# Shaping a minibinder against Magnetobacterium PilT

The target is a Magnetobacterium protein annotated as the twitching motility protein PilT, possibly just one domain of it.

Target sequence: MNKYLLDTNILGYIEMRDAPNHKNIEKRLAGLNDEDEIYVSILAIYEMYYGASRCTPENRSKMLSMIESIKKRFIILPLQEEGAEVYGRLKTIYEEKIGISKKEITKHNIDFILAASAITAKAILVSNDALFENIQRIYPKLKLENWVKVIGSFAK

Starting binder, 71 residues: MVKIKIDELLLDFVEPGDSLFVRLKGDDGKYYLAFIIRDKDSGDYFLRLLNGQIFEVDTDKQTADVNPKER

A model of the two together, with the target as the first chain:
């Protein structure tokens, strides 16, 4: 039994039928076991509601329906207090080892919270964002999978 | 035989020819990972379990009766 935590981009690819990576993600989903648990972070729900609030009325209705669908199809993972210490540690180590400025790393606060959430939940983070590969190098306890790997390496 | 209730919202979200990954609770209290499949020609709904078994969805009752293979 594995626990998976989907980042917002992966979730978007699941919901977008015309995405070039959609087929790879469907194959990975079909290869799961019934005992596996698929989480969507509460952070992703937050981001989706922000996206909905920026839409035209027509597109907002579609986005809200998608959010409700996601809540019915996935397990929503809340933030845990234990993740706060991990979050601080991840950012500090990343600053020290990678050399990113405080201003620049702050742009990724949500991503570091997501990584800390995956670690504390003992879940595999599913993402194609290079940031998480960098975090995994400096903090190997982060389990990471990329379900949208592009054959031929044309795009990121 | 396990009866799975499928929320109308999920059925409405699936266009003909599309599929939707779902986690549904059966009346046995267990969760099933599956795809809701809608045939592009008939518009009929099916539920495909991860083991490849396919069952018809009764859209009037919003249910599927599944016989999952023994583990």

The target site included a helical stretch from E26 to G31, a loop from L32 to D36, and another helix from S65 to R73, with R17, I38, F74 and I75 nearby. All structures and binding effects here were computed, and none was measured. Each mutant was made from, and compared with, the best design so far, which I call the baseline.

## The second strand and first helix

The first mutation was V22->Y, in the binder's second strand, where valine rested against target R73. If I had to sum up the prediction in a word, it'd be worse, and by a lot. No reliable bound arrangement emerged. Possibly the ring was too bulky for the space valine filled.

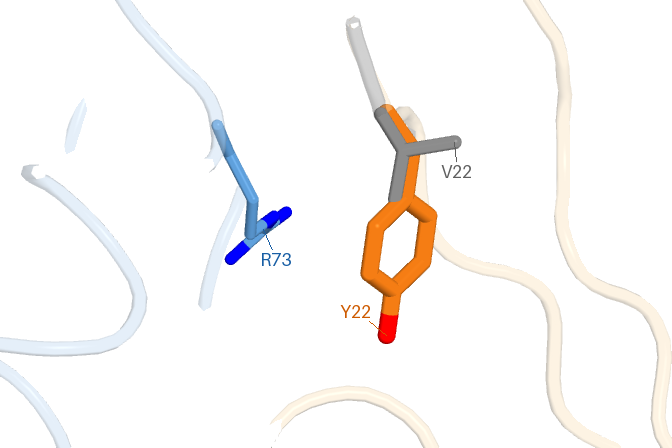
V22->Y beside target R73, with the old side chain gray, the new one orange and target residues blue. Only one of the repeated predictions is pictured each time, with dashes for its possible hydrogen bonds; the text goes by what most predictions agree on, which may be fewer bonds.

L9->P replaced a leucine in the binder's first helix that lay against target E68 and K72. The predicted association deteriorated sharply, and the binder could not be placed with confidence. Proline lacks the backbone NH that helices use for hydrogen bonding, so it may have distorted this one.

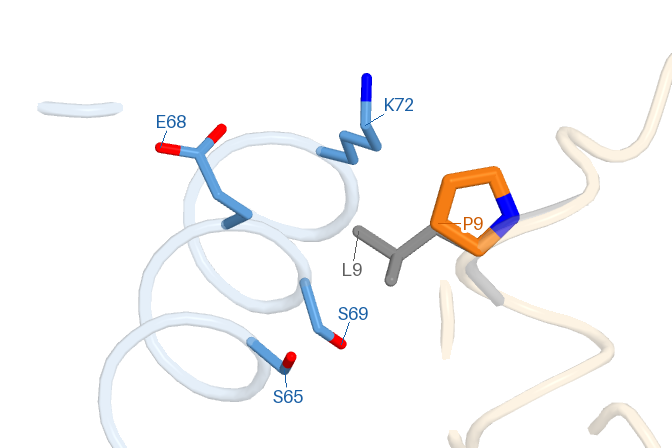
L9->P laid onto the baseline's pose, near target S65, E68, S69 and K72.

The next mutant combined L20->Y, R23->K and L50->K. Binder L20 had touched target R73, R23 had touched I75, and L50 had touched A30, L32 and N33. Together the mutations compromised predicted affinity. Y20 added target E15, K23 traded I75 for a hydrogen bond to the D36 backbone, and K50 kept A30 while bonding to the L32 backbone. The binder shifted, gaining a salt bridge from its R48 to target E26 but losing the S19 bond to E26 and the F35 contact with A30. I couldn't blame any one mutation.

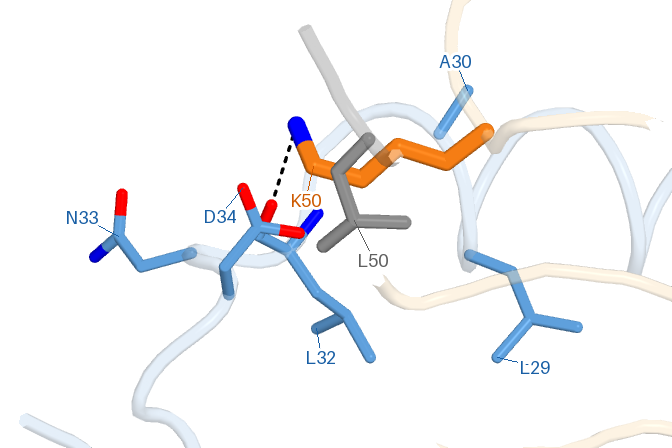
L50->K with target L29, A30, L32, N33 and D34.

R23->I changed only the binder arginine that lay against target I75. This mutant badly underperformed the baseline in the model, with no trustworthy docking. Isoleucine might look like a natural partner for I75, but arginine's reach or charge may have mattered more.

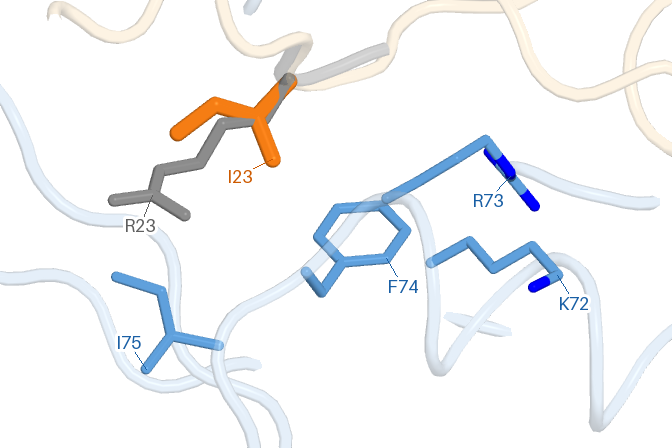
R23->I laid onto the baseline's pose, near target K72, R73, F74 and I75.

L10->F enlarged a helix residue that touched target S69, K72 and R73. In a word, the prediction was better, and this became the baseline. F10 lay against K72 and R73. Binder F13 picked up target S65, while D7 lost its close packing with K72 but kept their salt bridge. An aromatic face probably suited the long carbon chains and positive tips of lysine and arginine.

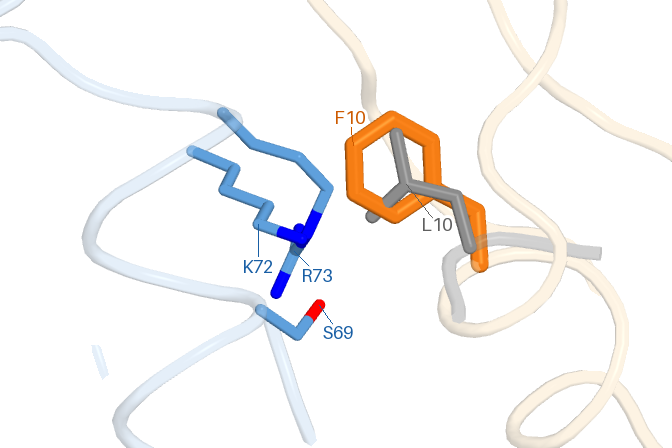
L10->F with target S69, K72 and R73.

## The helix and the contacts around the target loop

F10->H, L33->M and L50->I came together. Binder F10 had covered target K72 and R73, L33 had touched L32 and D34 with a backbone hydrogen bond to D34, and L50 had met A30, L32 and N33. The modelled association deteriorated greatly. H10 bonded to S69 and kept R73 but left K72, M33 traded D34 for D36, and I50 lost N33. Any of those losses could have contributed.

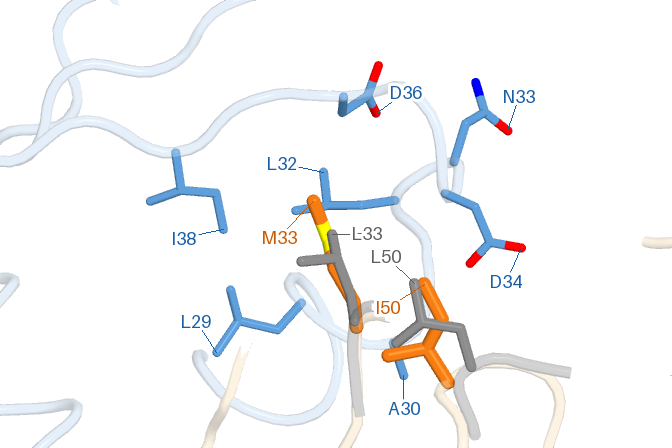
L50->I and L33->M with target L29, A30, L32, N33, D34, D36 and I38.

Another mutant carried L9->P, F10->M and Y31->I. In the baseline, L9 touched target E68 and S69, F10 touched K72 and R73, and Y31 only grazed D34. The set severely compromised predicted affinity. P9 merely brushed K72, whereas M10 and I31 kept their predecessors' partners. Proline was my main suspect, having done so poorly alone.

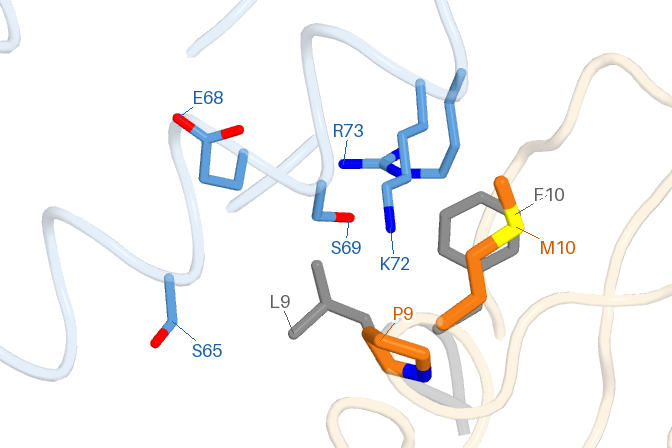
F10->M and L9->P with target S65, E68, S69, K72 and R73.

L50->Q put a polar side chain in the binder loop that touched target A30, L32 and N33. It outperformed the baseline in the prediction and was carried forward. Q50 still touched A30 and now hydrogen-bonded to the backbone of L29, A30 and L32, while binder F21 gained target I38. Helix ends often expose unpaired backbone groups, and glutamine's amide probably satisfied these as leucine could not.

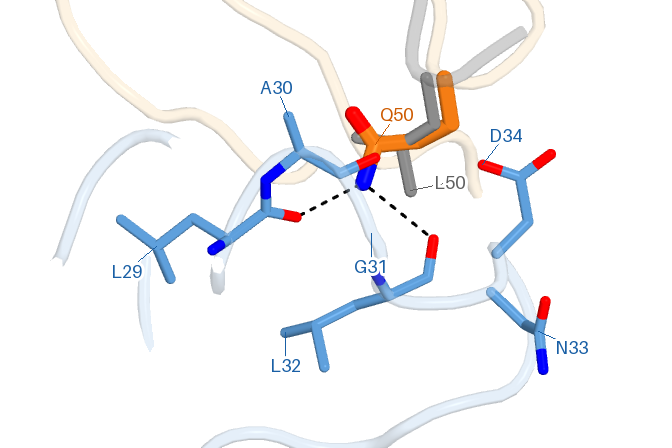
L50->Q with target L29, A30, G31, L32, N33 and D34.

## Around target R17 and R73

L20->F swapped the strand leucine against target R73 for an aromatic ring. My one-word summary of the prediction would be neutral, so the baseline stayed. F20 touched the same arginine, and its extra bulk apparently added little.

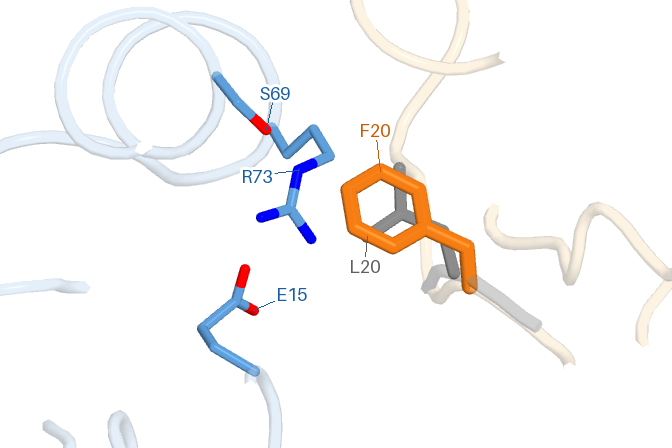
L20->F with target E15, S69 and R73.

F13->M, D18->E and Y31->I were tried together. Binder F13 had lain along target S65, M66 and S69, D18 had touched R17 and formed a salt bridge with it, and Y31 had skimmed D34. The predicted association improved, and all three joined the baseline. M13 kept S69 and made a backbone hydrogen bond to R17, E18 kept the salt bridge, and I31 remained peripheral. Binder S19 lost its backbone bond to R17, but L20 gained contact with R17, and R23 with R73. A better fit around these target arginines may explain the gain, though no mutation could be credited alone.

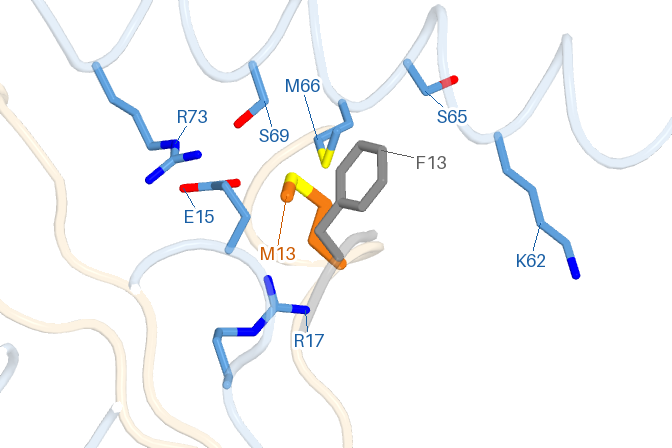
F13->M with target E15, R17, K62, S65, M66, S69 and R73.

Next came E8->Q, L20->M and I37->L. Binder L20 touched target R17 and R73, while E8 and I37 had no consistent partner. The mutations spared predicted affinity without improving it, and were not kept. Q8 and L37 stayed uninvolved, and M20 held only R73. Binder M13 lost its bond to R17 and gained M66, perhaps an even trade.

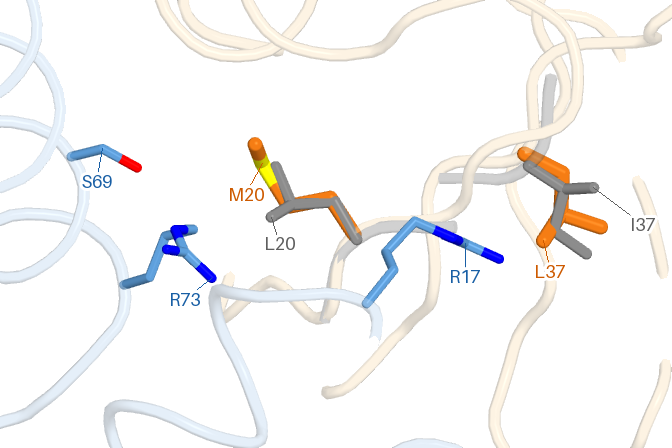
L20->M and I37->L with target R17, S69 and R73.

## The third strand and its neighbours

F35->M removed the third-strand ring that covered target E26, L29 and A30. The modelled binder underperformed the baseline. M35 reached only E26, suggesting that a thin, flexible chain could not replace a broad face over the nonpolar L29 and A30.

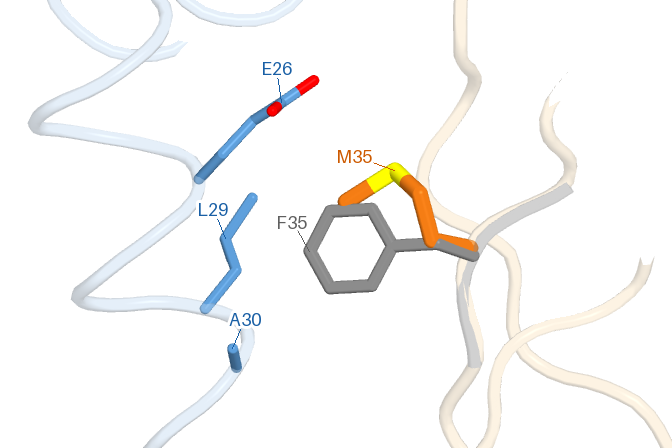
F35->M with target E26, L29 and A30.

F35->R put a positive charge in place of the same ring over target E26, L29 and A30. In a word, the prediction was worse, this time by a wide margin. R35 formed a salt bridge with E26 but left L29 and A30. Binder S19 also lost its bond to E26, and both M13 and L20 lost target R17. The charge pair apparently could not repay the lost nonpolar cover and disturbed neighbours.

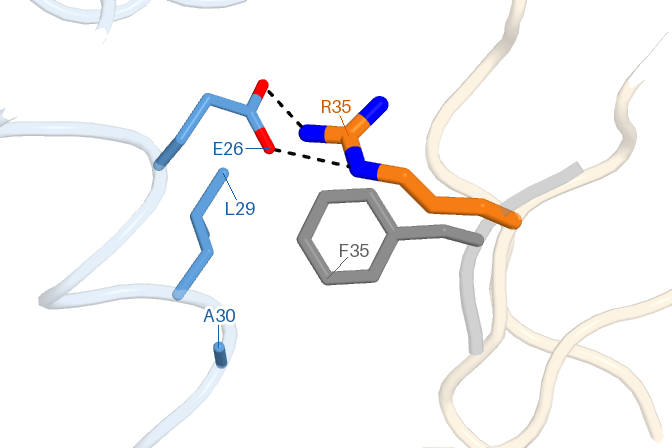
F35->R with target E26, L29 and A30.

L20->M was then tried alone, replacing the leucine against target R17 and R73. The computed association seemed to hold, and the baseline stayed. Again M20 kept only R73, and binder M13 exchanged its R17 bond for contact with M66. Along with the phenylalanine result, this suggested that position 20 accepted a range of nonpolar shapes.

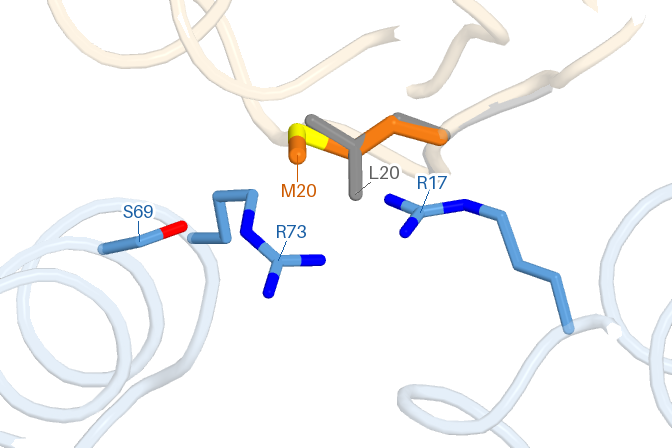
L20->M with target R17, S69 and R73.

L33->R replaced a binder leucine that touched target D34 and I38 and made a backbone hydrogen bond to D34. The mutation heavily compromised predicted affinity. R33 kept I38 and bonded to the backbone of target N33 and D36, but lost D34 and formed no salt bridge with either aspartate. Methionine had also lost D34 in an earlier combination, so leucine's shape may have helped hold that backbone pairing.

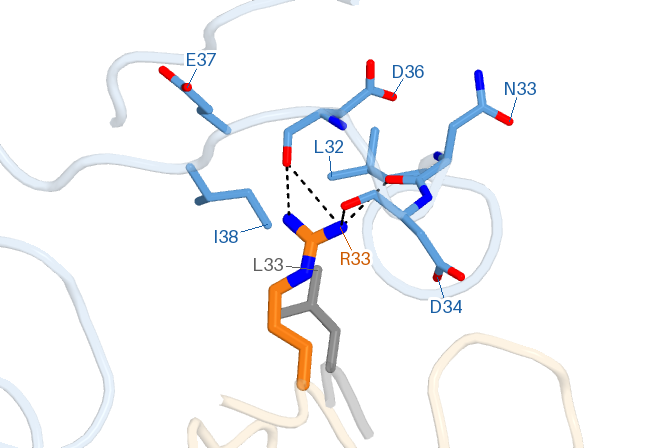
L33->R with target L32, N33, D34, D36, E37 and I38.

## The flanks of the interface

M13->E, I31->E and Q50->P formed the next mutant. Binder M13 had touched target S69 and bonded to R17, I31 had grazed D34, and Q50 had bonded to the backbone of L29, A30 and L32. It fell far below the baseline in the prediction, with no dependable bound model. Proline could not supply glutamine's side-chain bonds, and E31 may have repelled D34, but the effects could not be separated.

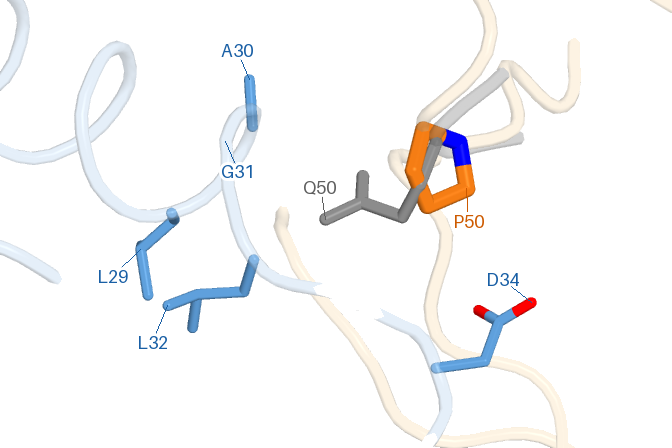
Q50->P laid onto the baseline's pose, near target L29, A30, G31, L32 and D34.

I54->V trimmed a residue in the binder's fifth strand that had no lasting target contact. The prediction, in a word, was neutral, and the mutation was not kept. V54 also stayed clear of the target. Binder L20 lost target R17, at no evident cost.

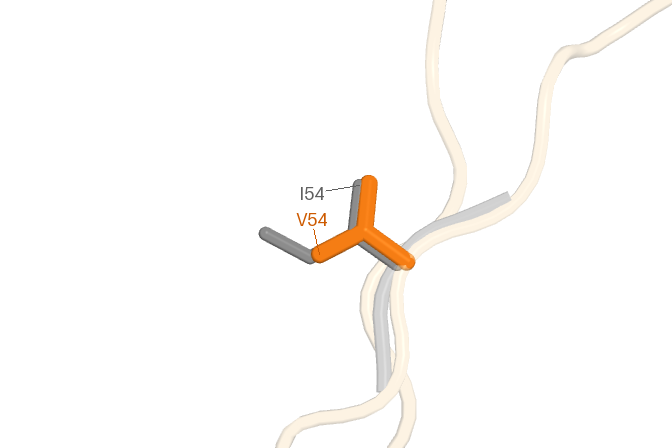
I54->V, with no target residue close enough to be drawn.

S19->Q lengthened the binder side chain that hydrogen-bonded to target E26. The predicted association seemed to hold, leaving the baseline unchanged. Q19 kept that bond, leaned against E26 and made a backbone bond to target R17, while binder L20 lost R17. Either polar side chain could apparently serve the glutamate.

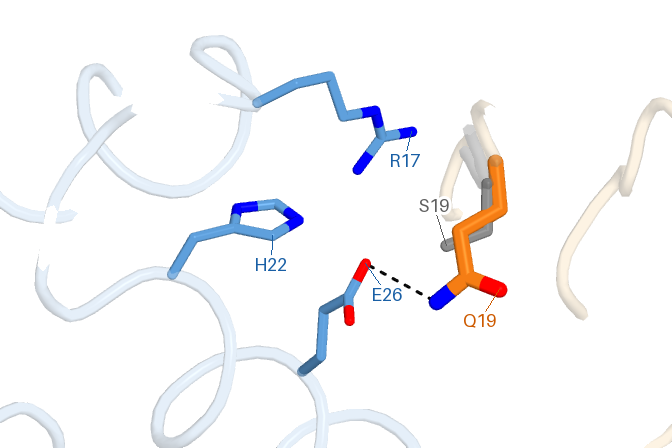
S19->Q with target R17, H22 and E26.

## What this target wants from a binder

The best design carried L10->F, F13->M, D18->E, Y31->I and L50->Q. It was predicted to be far better than the start, with a confidently modelled interface.

Final sequence: MVKIKIDELFLDMVEPGESLFVRLKGDDGKIYLAFIIRDKDSGDYFLRLQNGQIFEVDTDKQTADVNPKER

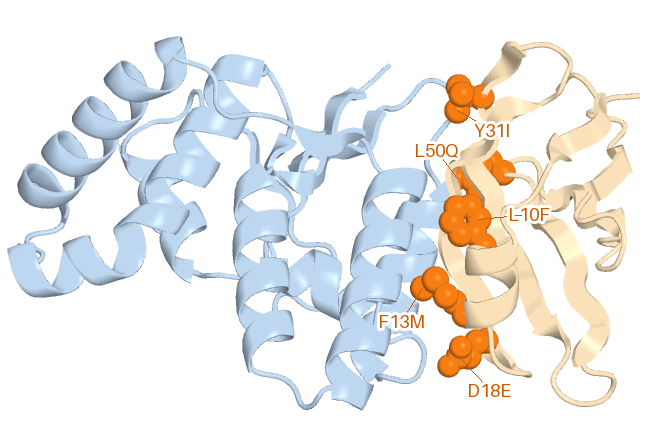
The final complex, with the target pale blue, the binder pale orange and side chains that differ from the start as orange spheres.

The predictions favored an aromatic ring at binder position 10 against target K72 and R73, another at 35 over L29 and A30, and glutamine at 50 to bond with the target backbone from L29 to L32. They also favored keeping leucine at 9 and 33, compact valine at 22 and arginine at 23. Binder F21, never varied, lay against target L29, I38 and F74 and made a backbone bond to R73.

Toward the edges, the preferred model had acidic D7 and E18 paired with target K72 and R17, and M13 beside S69, although M13 and E18 were only introduced as part of a group. Position 19 accepted serine or glutamine next to target E26, and position 20 accepted leucine, phenylalanine or methionine.

The predictions argued against proline at helix position 9, tyrosine at 22, isoleucine at 23 and methionine at 35. They also disfavored trading the nonpolar side chain at 33 or 35 for arginine, even with acidic target residues close by.